# Side-chain swaps in a minibinder against SO_2484

The target is the 5'-deoxynucleotidase SO_2484 from Shewanella oneidensis.

Target sequence: MSHLFAHLARMKLIQRWPLMYNVRTENVQEHSLQVAMVAHALVIISNRKFGTTLDAHQATSLAIFHDASEILTGDLPTPVKYFNKEIEAEYKKIEAIAEQRMLDMVPDEFKEDYRSLFISDYADPTYKAIVKSADTLCAYLKCLEENRAGNTEFNTARKRLEAMLESNPNPAVKYFMDCFVPSFTLNLDEINKML

Starting binder: SEREARKQIFRIYIALLYDPNFDASFMQRLTREVVRLFLAGISGEQILKRARRMVAAHREAMAQ

Structure prediction before any mutation:
Amino acid sequence: MSHLFAHLARMKLIQRWPLMYNVRTENVQEHSLQVAMVAHALVIISNRKFGTTLDAHQATSLAIFHDASEILTGDLPTPVKYFNKEIEAEYKKIEAIAEQRMLDMVPDEFKEDYRSLFISDYADPTYKAIVKSADTLCAYLKCLEENRAGNTEFNTARKRLEAMLESNPNPAVKYFMDCFVPSFTLNLDEINKML
Amino acid sequence: SEREARKQIFRIYIALLYDPNFDASFMQRLTREVVRLFLAGISGEQILKRARRMVAAHREAMAQ
Repeated sequence: MSHLFAHLARMKLIQRWPLMYNVRTENVQEHSLQVAMVAHALVIISNRKFGTTLDAHQATSLAIFHDASEILTGDLPTPVKYFNKEIEAEYKKIEAIAEQRMLDMVPDEFKEDYRSLFISDYADPTYKAIVKSADTLCAYLKCLEENRAGNTEFNTARKRLEAMLESNPNPAVKYFMDCFVPSFTLNLDEINKML
Repeated sequence: SEREARKQIFRIYIALLYDPNFDASFMQRLTREVVRLFLAGISGEQILKRARRMVAAHREAMAQ
């Protein structure tokens, strides 16, 4: 018997942005799905517009599971994680232990199928970077949605995330920003107009 | 010191992760409180004190 999926199902119980005034709360499971959809799009754009030969399914799968270990640790704050090199090393140990506990719940015959999804050091760096970019894009989209609802709580986060996206070296990110992001300022009637 | 307090907070996490009675729900509650206090500007030493109290209370409740 394995408890893996019972634990994964608890991703929907982890609230993101927990100290911000949210007009609509976001859980880790729905965030992970959005990151997967954006990561898939980034690979498609990269292949079709910029000549890469990446696997969109690999990016999608990695994105789905990229935050799964947070069901064991919660989201530890960045100032705690990266105070100095010594503290960063202790955080890396926590992260590795939690990732390994996720993998340990996988039945032995399937462990190799899940290793690169749960253990960050086993994931291909190219796909990790794509998922990181998708994660940043999704955080930015959340800020835009909250702004559209009249909420200014996310204004500082929005500006910081926008700057990170503008400096992102992946041209697929710029393409996504130009092509898909402007619609996030539009209402339903506006996006339903015939295109 | 602030550095030592943060290190001890992480050692609490490591101990809980290796605890045979690991409780993911408690870990999430602990993390939420730690995040809240850091964002409020509370010192790492005070956060460590709160974290130790939460762990002690949790272990006492689980012993029931």

Every structure and outcome here is a computed prediction, with no measurement of binding behind it.

## The faces of helices 1 and 2

The starting binder, our first parent, has no reliable placement on the target, so its contacts are unknown. What happens with I14→D and L17→F in its helix 1 and Q28→W in its helix 2?

Result: No change is predicted. The design is just as poor and still cannot be placed, so the swaps are dropped.

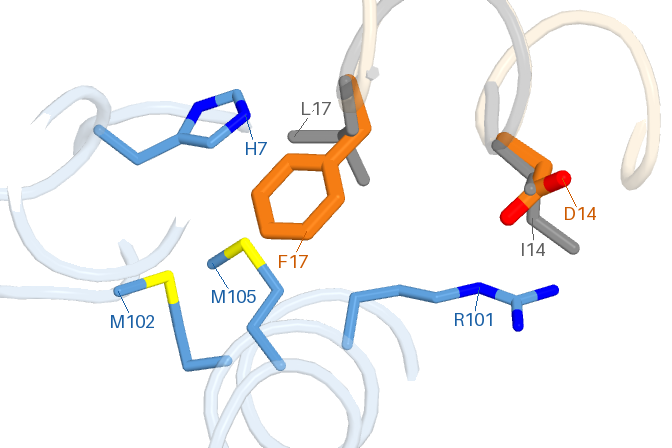
Binder L17→F and I14→D with target H7, R101, M102 and M105, the old binder overlaid on the new pose (old side chains gray, new orange, target blue). The close-ups each come from a single predicted structure, whose polar contacts are dashed; the text follows the consensus of the predictions, so the two can differ.

From the same parent, what about Y18→R in helix 1 with V35→T and F38→Y in helix 2?

Result: The predicted gain is large, and this becomes the parent. The binder now settles with R18 against target I97, T35 against target P18 and P77, and Y38 against target V80. All three swaps add polarity, which may favor one orientation, but none can be credited alone.

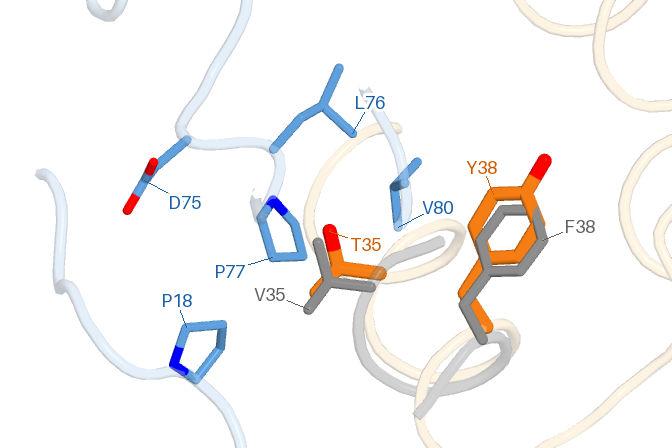
Binder V35→T and F38→Y with target P18, D75, L76, P77 and V80.

Binder R36, in helix 2, rests on target L19. How does R36→Y fare?

Result: It is expected to hurt, and the parent stays. The ring still meets target L19, and binder R6, F10 and T31 add contacts, while R3 stops packing against target E86. These changes do not clearly explain the loss.

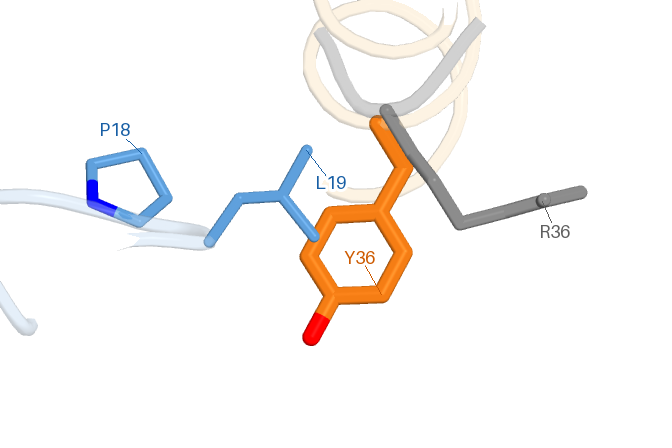
Binder R36→Y beside target P18 and L19.

## The start of helix 1

Binder R6 lies against target F83 and I87, K7 forms a salt bridge with target E86 and touches E90, and R11 grazes that same E90. What follows from R6→P, K7→R and R11→K?

Result: A large predicted loss. P6 keeps only target I87, R7 keeps only the salt bridge, and K11 finds no lasting partner. Proline lacks the backbone NH that a helix uses for hydrogen bonding, making it a plausible cause.

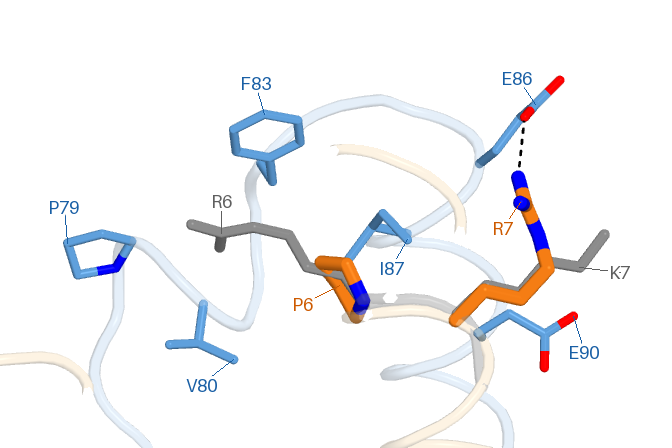
Binder K7→R and R6→P with target F83, E86, I87 and E90.

Binder E2 and R6 share target F83, R6 also meets target I87, and L39 in helix 2 touches target L19. What do E2→W, R6→K and L39→Y do?

Result: Together they are expected to hurt badly. W2 and K6 shift to target V80, K6 hydrogen-bonds to the target backbone, and Y39 adds target P77. Neither W2 nor K6 holds F83, and binder R3 loses target E86, so the new contacts may reflect a less favorable seating.

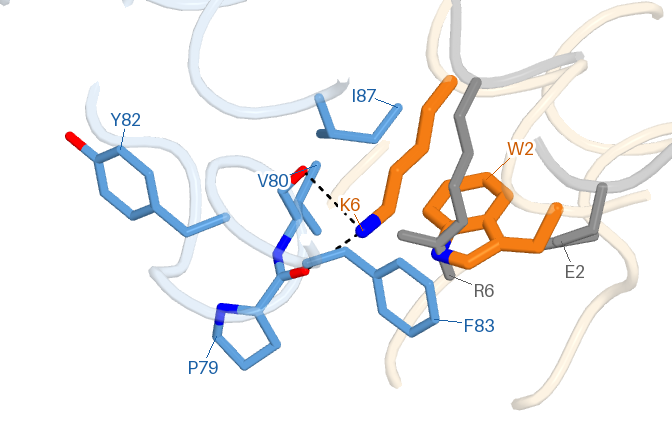
Binder R6→K and E2→W with target P79, V80, F83 and I87.

## The middle of the interface and the connecting loop

Binder I14 nestles among target K93, I94 and I97, M27 in helix 2 brushes target L72 and T73, and R36 meets target L19. Where do I14→Y, M27→L and R36→M lead?

Result: To a large predicted loss, with no dependable binding position. Tyrosine may be too bulky for the isoleucine's place, though the other swaps could contribute.

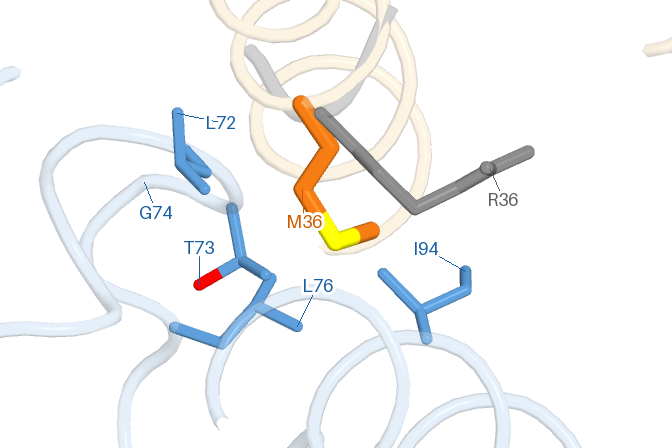
Binder R36→M with target L72, T73, G74, L76 and I94, the old binder overlaid on the new pose.

Binder R11 only just reaches target E90. Does R11→Q alone matter?

Result: The prediction is essentially unchanged, and R11 stays. Q11 hydrogen-bonds to E90, while binder E2, K7 and F10 shed some packing. A positive charge seems dispensable here.

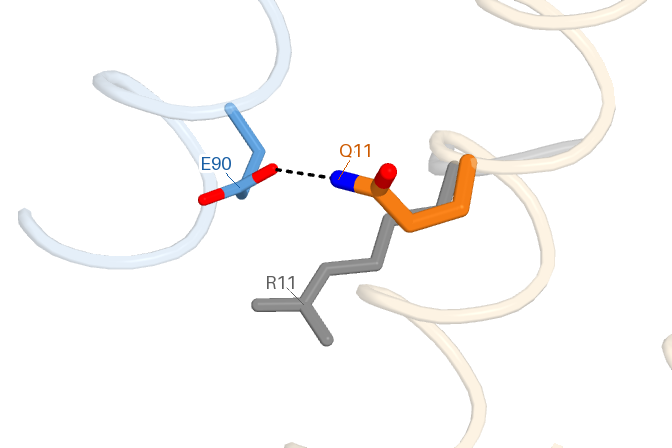
Binder R11→Q beside target E90.

Binder Y13 leans on target L76 and I94, the loop residue F22 on target L72 and R101, and M27 lightly on target L72 and T73. What of Y13→F, F22→M and M27→S?

Result: The design is expected to suffer greatly and can no longer be placed reliably. It gives up a hydroxyl, an aromatic ring and a long nonpolar chain, any of which might matter.

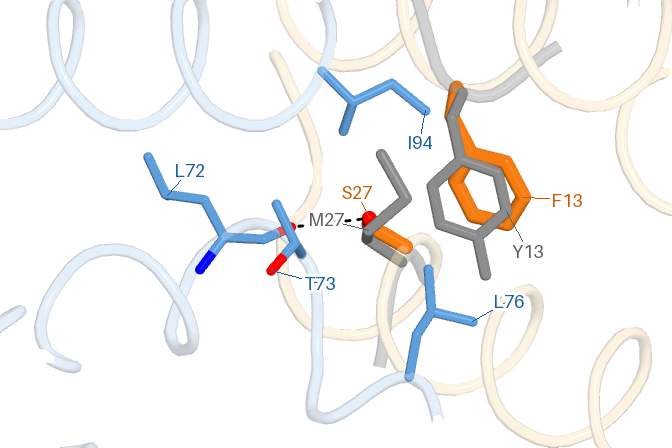
Binder Y13→F and M27→S with target L72, T73, L76 and I94.

Binder T35 touches target P18 and P77, Y38 covers target V80, and R11 skims target E90. What if R11→Q joins T35→V and Y38→F, which restore the starting residues?

Result: The predicted loss is large. Yet Q11 hydrogen-bonds to E90, V35 and F38 keep their partners, and V35 adds target L76. Since R11→Q alone is neutral, the loss probably comes from removing one or both hydroxyls, although the contacts do not show why.

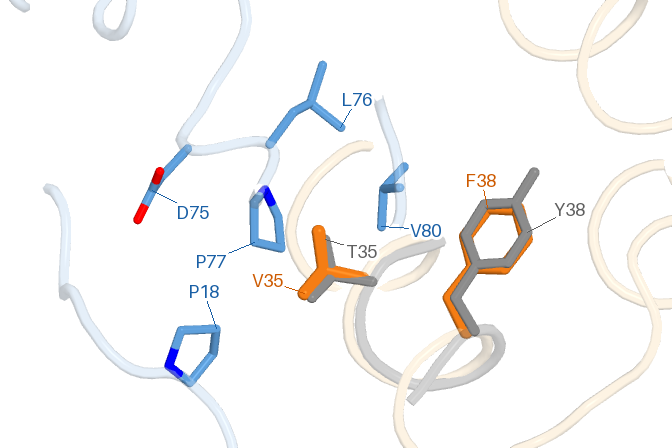
Binder T35→V and Y38→F with target P18, L76, P77 and V80.

Binder F10 is surrounded by target L76, V80, I87, E90, Y91 and I94. How does F10→Y do alongside R11→Q, next to target E90, and T35→I, against target P18 and P77?

Result: These swaps are expected to hurt severely, and no trustworthy pose remains. A hydroxyl may be costly to bury in F10's largely nonpolar pocket, and position 35 again loses its threonine.

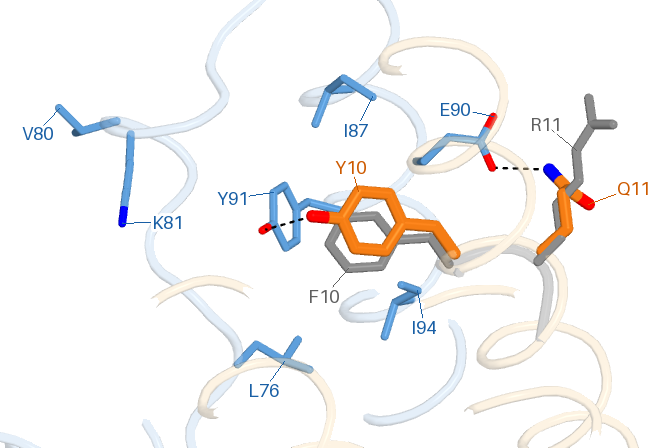
Binder F10→Y and R11→Q with target L76, V80, I87, E90, Y91 and I94.

Binder M27 makes only glancing contact with target L72 and T73. What does M27→Y do by itself?

Result: It brings a large predicted loss and leaves the binder's placement uncertain. A rigid ring probably cannot fit where flexible methionine does. Light contact need not mean spare room.

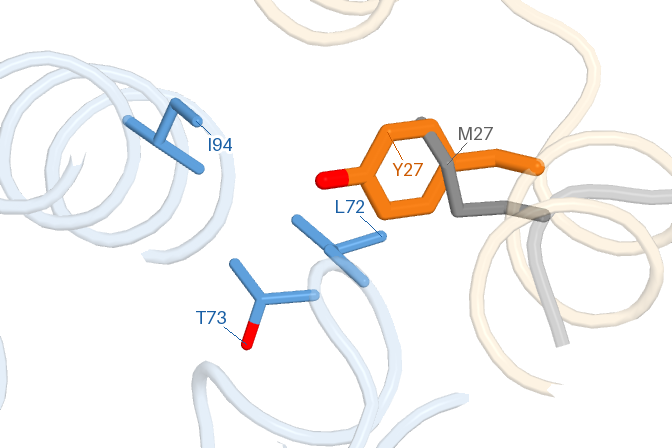
Binder M27→Y with target L72, T73 and I94.

Binder L17 sits on target I94 and I97, its backbone hydrogen-bonded to target R101. Binder R18 also touches I97, and L39 meets target L19. How do L17→F, R18→W and L39→Y compare?

Result: A heavy loss is predicted, with no settled pose. Three added aromatic side chains may crowd the surfaces apart, but their effects cannot be separated.

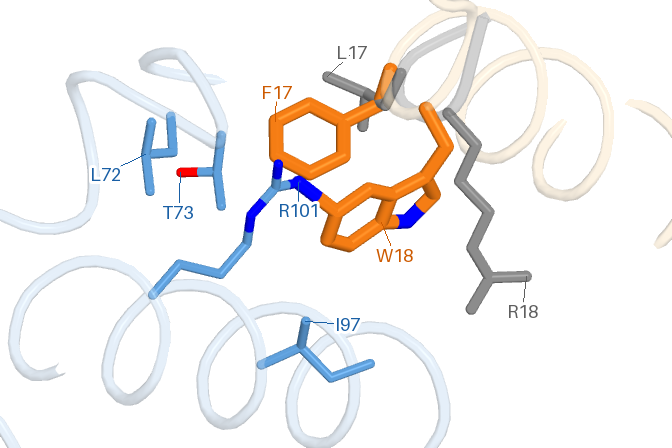
Binder L17→F and R18→W with target L72, T73, I97 and R101, the old binder overlaid on the new pose.

Binder R3 forms a salt bridge with target E86, F22 lies against target L72 and R101, and M27 grazes target L72 and T73. What comes of R3→F, F22→L and M27→Y?

Result: They are expected to hurt greatly, and the binder again lacks a clear position. M27→Y does as much alone, so this says little about the other two swaps.

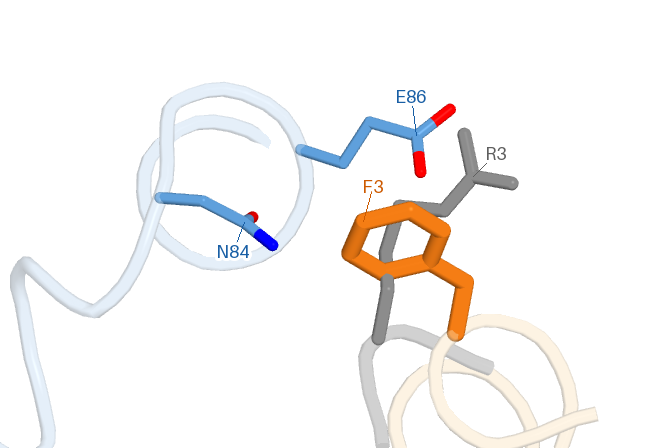
Binder R3→F beside target N84 and E86.

## Along helix 2 and around the rim

Binder Q28 touches the target's I14 and hydrogen-bonds to the backbone of target E70 and I71. Binder Y38 and L39 meet target V80 and L19, respectively. What is the effect of Q28→N, Y38→F and L39→G?

Result: A predicted loss. N28 only brushes target I14 and G74, F38 keeps V80, and G39 scarcely reaches L19. Asparagine, one carbon shorter, probably cannot reach the backbone partners, and losing the Y38 hydroxyl may add to the cost.

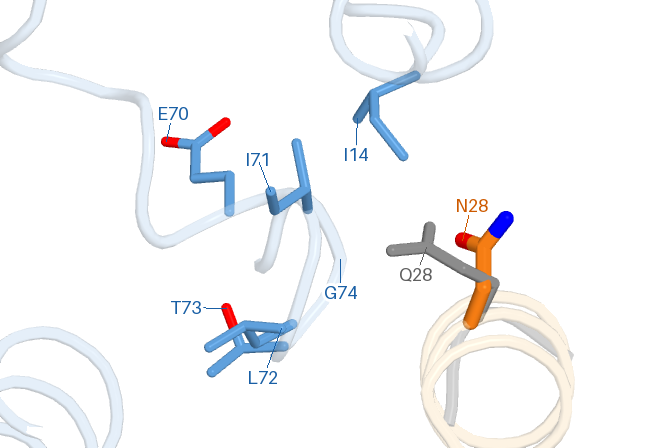
Binder Q28→N with target I14, E70, I71 and G74.

Binder R3 pairs with target E86, R6 lies on target F83 and I87, and L39 touches target L19. What happens with R3→D, R6→L and L39→G?

Result: The combination is expected to help, and all three swaps pass into the new parent. D3 hydrogen-bonds to target N84, though it sits near the like-charged E86. L6 keeps F83 and I87, a nonpolar patch that plausibly suits leucine better than arginine. G39 all but lets go of L19, which binder T35 now touches. No swap's share is isolated.

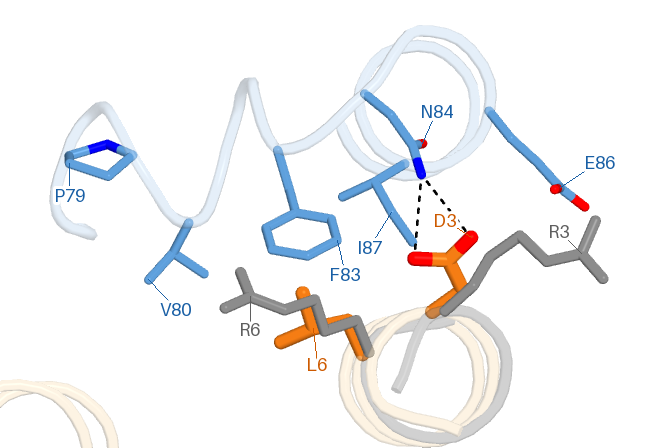
Binder R6→L and R3→D with target F83, N84, E86 and I87.

Binder T31 hydrogen-bonds to the backbone of target T73 and fits against target G74, D75 and L76. How does T31→S fare?

Result: This swap is expected to hurt. S31 keeps the hydrogen bond but loses the packing, and binder M27 and Y38 lose contacts too. Threonine's methyl group likely helps seat helix 2 against this target loop.

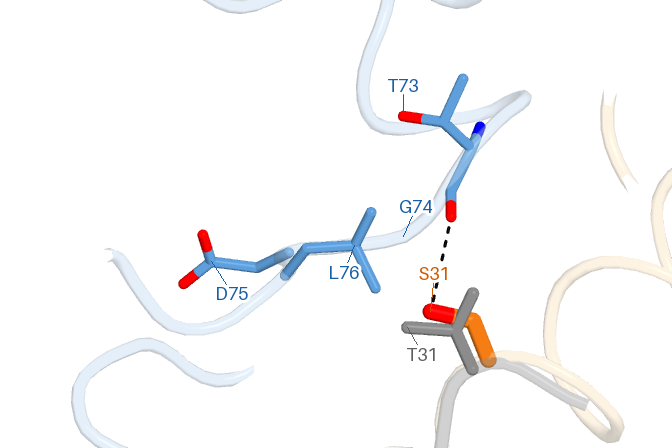
Binder T31→S with target T73, G74, D75 and L76.

Binder G44, in helix 3, has no consistent contact with the target. What does G44→F change?

Result: A gain is predicted, and the design becomes the parent. F44 reaches target V80 and F83, while binder L6, V34 and Y38 add contacts with target V80, L76 and L19, respectively. The ring appears to extend the nonpolar cluster around binder L6.

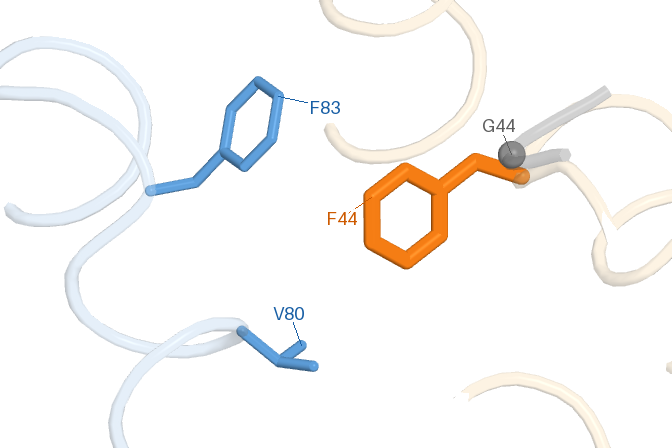
Binder G44→F beside target V80 and F83.

In this parent, binder L17 contacts target I94, I97 and A98, and its backbone hydrogen-bonds to target R101. What about L17→W?

Result: The predicted loss is large, and the pose becomes unreliable. Tryptophan is probably too big to lie against this target helix, consistent with the loss in the design combining L17→F with two other aromatic swaps.

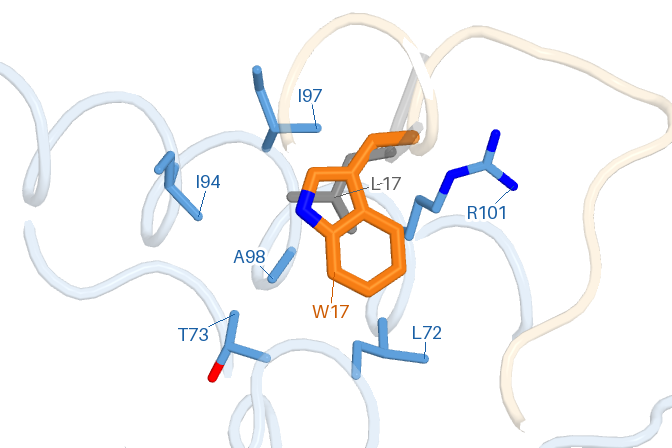
Binder L17→W with target I94, I97, A98 and R101.

## The whole interface

The best design in the series carries R3→D, R6→L, Y18→R, V35→T, F38→Y, L39→G and G44→F. It shows a large predicted gain over the start and has a confidently modelled interface.

Final sequence: SEDEALKQIFRIYIALLRDPNFDASFMQRLTREVTRLYGAGISFEQILKRARRMVAAHREAMAQ

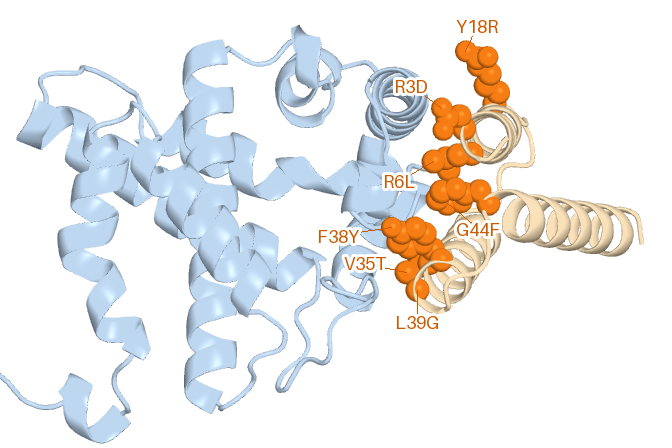
The final complex, with the target pale blue, the binder pale orange and side chains that differ from the start as orange spheres.

The predictions favor a close-fitting nonpolar face on helix 1, where binder L6, F10, Y13, I14 and L17 cover target L76, V80, F83, I87, I94 and I97. An aromatic ring at binder position 44 extends that face over V80 and F83, while binder F22 and flexible M27 cover target L72. Polar residues line the edge: binder D3, K7 and R11 meet target N84, E86 and E90, though glutamine does about as well at position 11.

On helix 2, the predictions favor polar side chains of the right reach and shape. Binder Q28 is long enough to hydrogen-bond to the target backbone, and T31 supplies both a hydroxyl and a methyl group. Binder T35 and Y38, which arrive with R18, are preferred as a pair over valine and phenylalanine.

Single swaps argue against tryptophan at binder position 17, tyrosine at 27 or 36, and serine at 31. Combined swaps cast less certain doubt on proline at 6, tyrosine at 10 or 14, and asparagine at 28. Added bulk is expected to help where it reaches new nonpolar surface, as at position 44, and tends to hurt where a side chain already meets the target.